Biochemist: The target is an HTH-type transcriptional regulator from Bacillaceae, possibly a single domain of it.

Target sequence: MKVKSGVEQAVCILVMLATQSNQQYVKSDTISTRLNVSPSYLKKVMRKLVVHELIKSTPGNSGGFSLARPAESITMLDIVGAIEGEGSFMRSEGLIERVFPETDAAKIGSLQLEAIFSDAQDAYFHSLKKVTLKDALLSTLNRESIQLVDWNDSFGQTDIKKLQKER

Starting minibinder: SRRLEREYARALSEALAAPPSPDTARRAHDTMVRVAEAHERGELSQAALERLHDIFQRIFLRQGADLDEGDPALYDAFYDLIDRLA

Structural biologist: All the structures are modelled, and every binding outcome is a prediction drawn from them rather than a measurement.

Biochemist: What happens with L49A and A86K together in the binder?

Structural biologist: The pair is predicted to destabilize the complex severely. Originally, Leu49 rests against the target's Pro59, while Ala86 lies against target Gly64 and Phe65 and hydrogen-bonds through its backbone to target Lys27. The variant cannot be placed reliably, so its contacts are unknown, and neither change can be blamed alone.

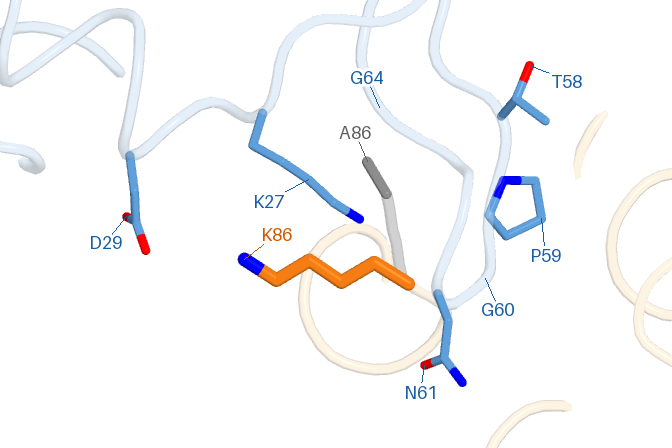
A86K is overlaid on the earlier pose near target Lys27, Pro59 and Gly64, with the old side chain gray, the new one orange and target residues blue. Only one of the repeated predictions is pictured each time, with dashes for its possible hydrogen bonds; the description keeps to bonds found in a majority of the models.

Biochemist: What about L85E?

Structural biologist: Predicted affinity decreases sharply. The binder's Leu85 shares a backbone hydrogen bond with target Gly60, and with glutamate the binding mode becomes uncertain. Glutamate has the same backbone atoms, so that bond alone doesn't explain the loss.

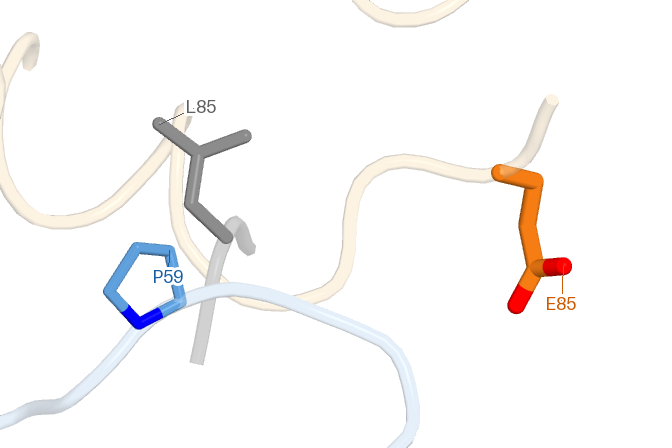
L85E is overlaid on the earlier pose beside target Pro59.

Biochemist: And Q63M with G64S?

Structural biologist: Together they are predicted to be beneficial, and both enter the working design. Binder position 63 has no persistent target contact before or after. The binder's Gly64 only grazes target Val51, whereas Ser64 sits against it, and binder Phe60 gains contact with target Arg47. Serine may fill a small gap, but its effect can't be separated from methionine's.

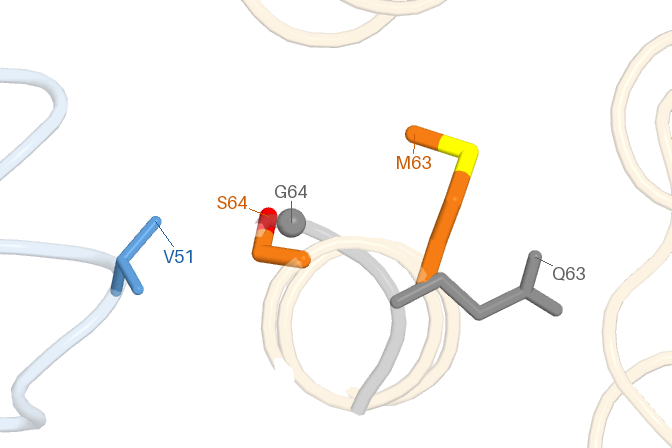
G64S and Q63M are shown with target Val51.

Biochemist: On that background, how do F60L and D80V fare?

Structural biologist: That variant is far less likely to bind, by the model. Phe60 covers the target's Arg47, Val50 and Val51, and Asp80 forms a salt bridge with target Lys43. No dependable arrangement emerges after the changes. Shrinking the hydrophobic side chain, removing the charge, or both could be responsible.

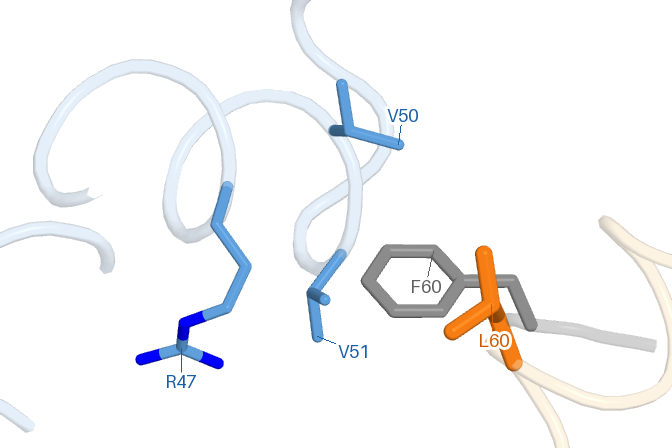
F60L is shown with target Arg47, Val50 and Val51.

Biochemist: What does E50D do?

Structural biologist: It is predicted to be strongly deleterious. Glu50 lies along the target's Thr58 and Pro59, while Asp50 only brushes the proline. The charge is the same, so the missing methylene probably costs the side chain its reach.

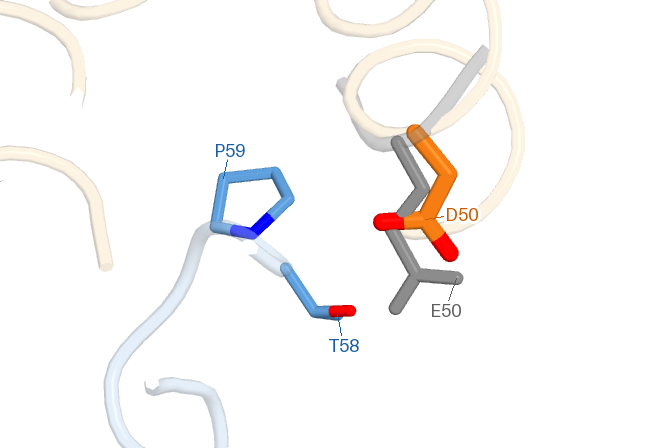
E50D appears beside target Thr58 and Pro59.

Biochemist: How about D80W?

Structural biologist: Predicted affinity decreases greatly. Tryptophan cannot reproduce Asp80's salt bridge to target Lys43, and the model finds no convincing way to seat the variant. This suggests that the negative charge matters, consistent with the variant containing D80V, although bulk may also hurt here.

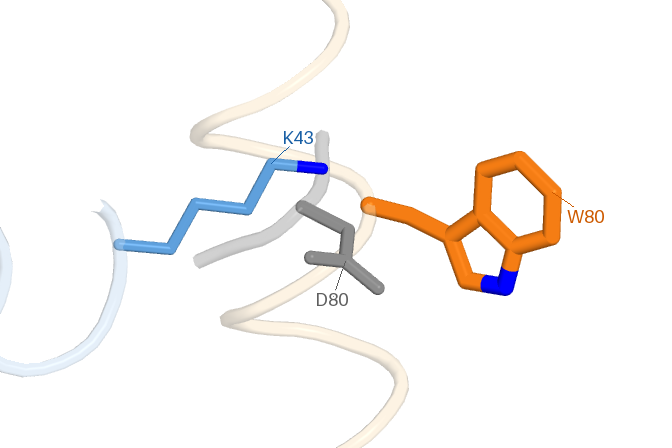
D80W is shown with target Lys43.

Biochemist: What is the prediction for L61Y?

Structural biologist: It is predicted to destabilize the complex substantially. Tyr61 meets the same target residues as Leu61, namely Val50, Val51 and Glu53, so the contacts don't explain it. Perhaps the large, rigid ring fits this spot poorly.

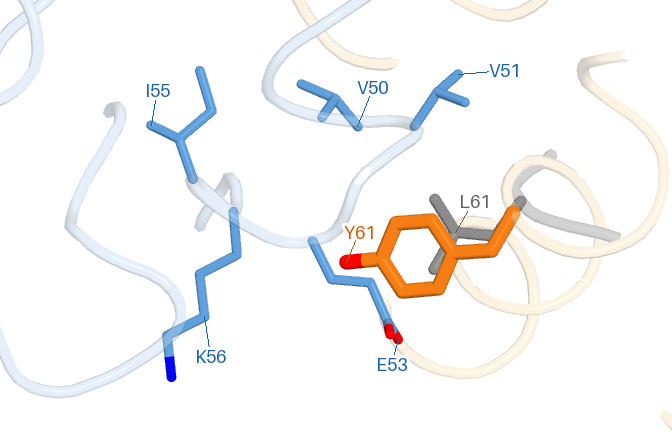
L61Y appears among target Val50, Val51, Glu53, Ile55 and Lys56.

Biochemist: And D68E?

Structural biologist: Predicted affinity increases, so Glu68 joins the working design. Neither acid keeps in contact with the target. Elsewhere, the binder's Gln57 now nestles against target Ser57. The benefit may be indirect, but its cause is unclear.

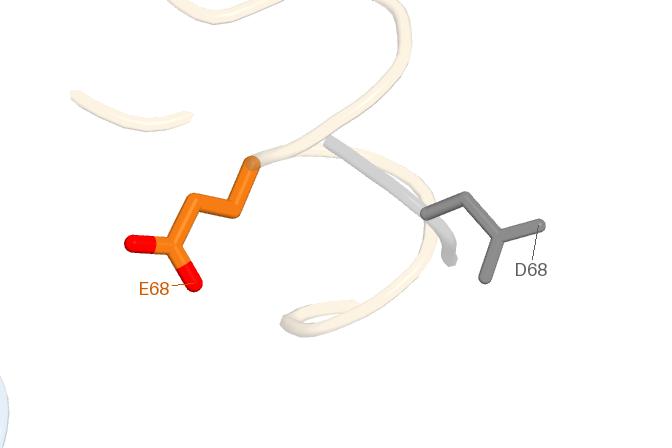
D68E is shown with the old binder overlaid on the new pose and no target residue near enough to draw.

Biochemist: What happens with Y79A?

Structural biologist: By the model, binding becomes much less likely. Tyr79, on the binder's fourth helix, lies across Lys43, Met46 and Arg47 of a target helix. The alanine variant has no trustworthy placement. A methyl group presumably cannot replace a ring that covers methionine and the hydrocarbon stems of the basic residues.

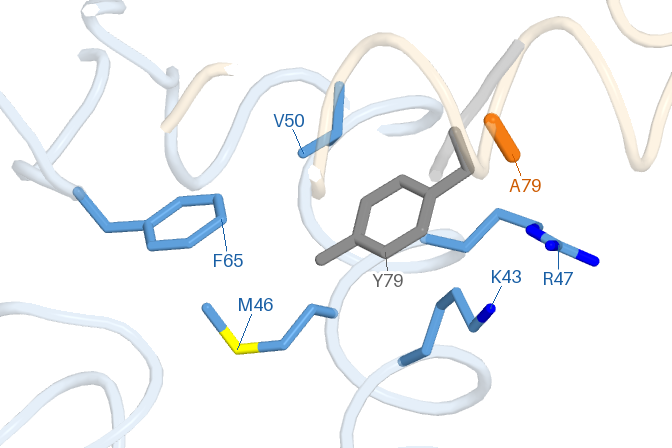
Y79A is shown with target Lys43, Met46, Arg47, Val50 and Phe65.

Biochemist: How do I82H and D83W work out together?

Structural biologist: They are predicted to be deleterious. Ile82 only skims target Ser57, whereas His82 hydrogen-bonds to it and touches target Val50. Trp83 trades Asp83's hydrogen bond to target Ser28 for contact with the target's Ser28, Leu42, Lys43, Met46 and Phe65. Binder Tyr79 also gains hydrogen bonds to the target backbone at Lys43 and Arg47.

However, target Ser57 loses its hydrogen bond with binder His53 and its close fit with binder Gln57, and binder Phe60 parts from target Arg47. Those disturbances may outweigh the added contacts, though neither change is isolated.

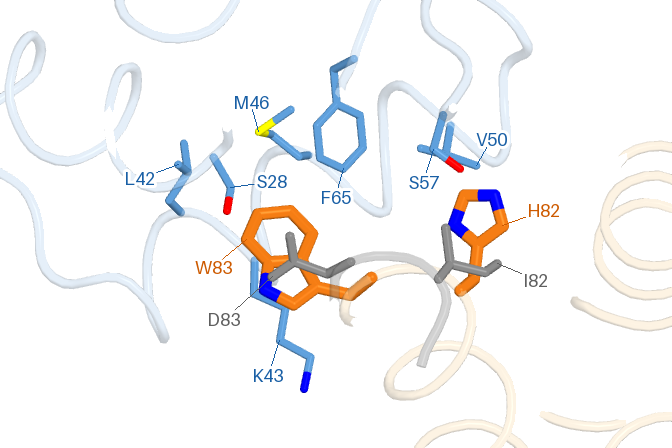
D83W and I82H appear with target residues including Ser28, Met46, Val50, Ser57 and Phe65.

Biochemist: What about L61V?

Structural biologist: It is predicted to stabilize the complex and is carried into the working design. Val61 keeps leucine's contacts with target Val51 and Glu53 but gives up Val50. Taken with the tyrosine result, this suggests that a compact side chain suits the position, even though it touches less.

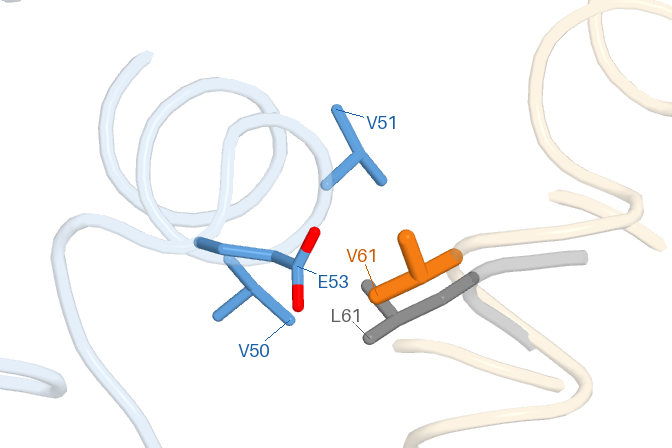
L61V is shown with target Val50, Val51 and Glu53.

Biochemist: And H53W?

Structural biologist: Predicted affinity decreases. His53 hydrogen-bonds to target Ser57 and leans on target Pro59. Trp53 does both and adds a hydrogen bond to that serine's backbone, so the contacts offer no explanation. The larger ring may be harder to accommodate.

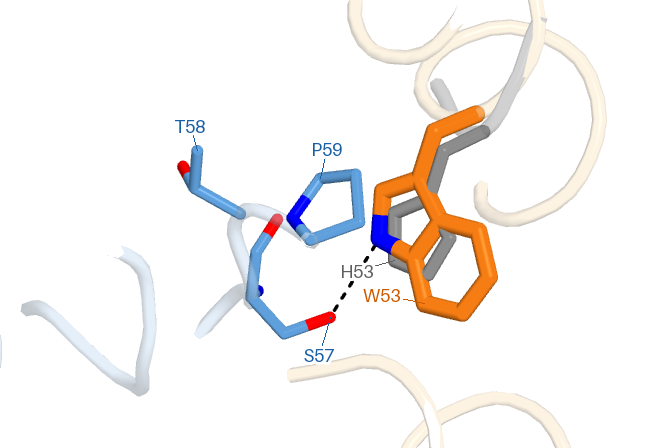
H53W appears beside target Ser57, Thr58 and Pro59.

Biochemist: How does Y79S fare?

Structural biologist: The change is predicted to be highly deleterious. Ser79 touches and hydrogen-bonds to target Arg47 but lacks tyrosine's contacts with target Lys43 and Met46. Binder Gln57 also shifts its packing from target Ser57 to Val50 and Lys56. As with alanine, losing the broad ring seems costly, and a new hydrogen bond apparently doesn't compensate.

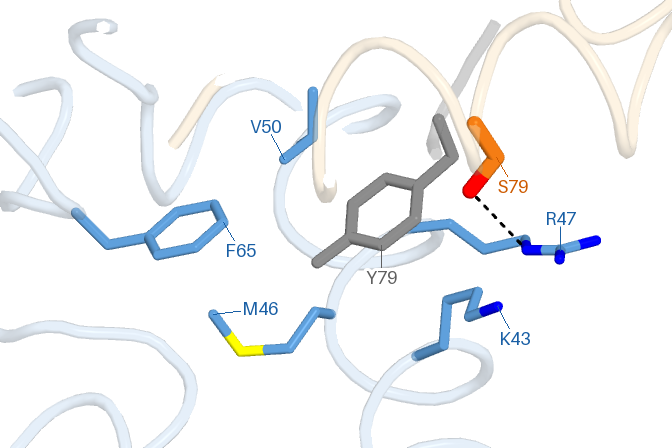
Y79S is shown with target Lys43, Met46, Arg47, Val50 and Phe65.

Biochemist: What does S64M do?

Structural biologist: The variant is less likely to bind, by the model. Both Ser64 and Met64 touch target Val51, while binder Gln57 comes to rest against target Lys56 instead of Ser57. Methionine reaches no new partner, and its length may nudge the helix.

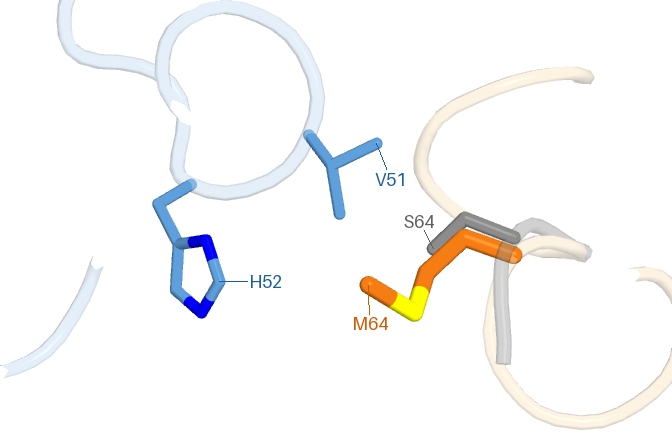
S64M appears beside target Val51 and His52.

Biochemist: And F60M?

Structural biologist: It is predicted to be roughly neutral, so the working design keeps Phe60. Met60 retains contact with target Arg47 and Val51 but not Val50, and binder Tyr79 picks up target Phe65. A flexible hydrophobic chain can apparently stand in for the ring.

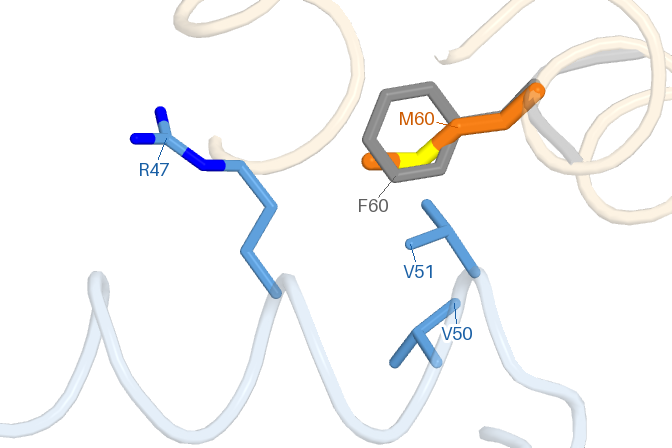
F60M is shown with target Arg47, Val50 and Val51.

Biochemist: Which design comes out best overall?

Structural biologist: The one carrying L61V, Q63M, G64S and D68E, whose predicted affinity is far higher than the starting design's.

Final sequence: SRRLEREYARALSEALAAPPSPDTARRAHDTMVRVAEAHERGELSQAALERLHDIFQRIFVRMSADLEEGDPALYDAFYDLIDRLA

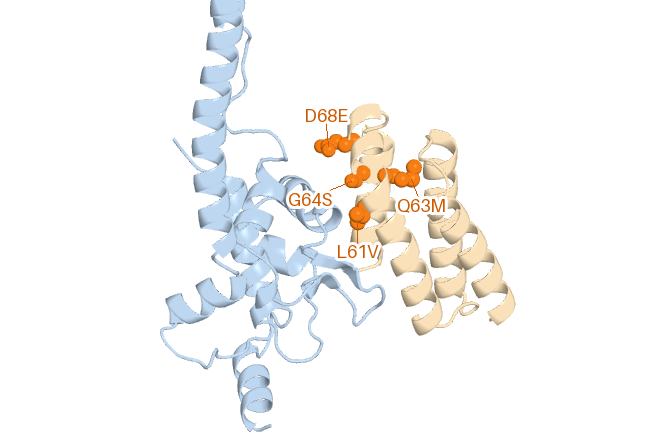
The whole final complex is shown with the target pale blue, the binder pale orange and side chains that differ from the start as orange spheres.

Biochemist: So what does this target want from a binder?

Structural biologist: The predictions favor covering the target helix from Lys43 to Val51. On the binder, that means a broad ring like Tyr79, phenylalanine or methionine at 60, a compact valine at 61, and serine rather than methionine at 64. The binder's Asp76 and Asp80 complement this surface with salt bridges to target Arg47 and Lys43, respectively.

Along the target's Ser57 to Gly60, the favored design makes hydrogen bonds through Gln46, His53, Gln57 and the backbones of Ile82 and Leu85, while its Leu49 and full-length Glu50 meet target Pro59. Its Asp83 and Ala86 hydrogen-bond to target Ser28 and Lys27, respectively, and both touch target Phe65.

The predictions disfavor shortening binder residues 50 or 79, putting glutamate at 85, and introducing tyrosine at 61 or tryptophan at 53 or 80. They appear to reward side chains of suitable size and charge more than extra contacts.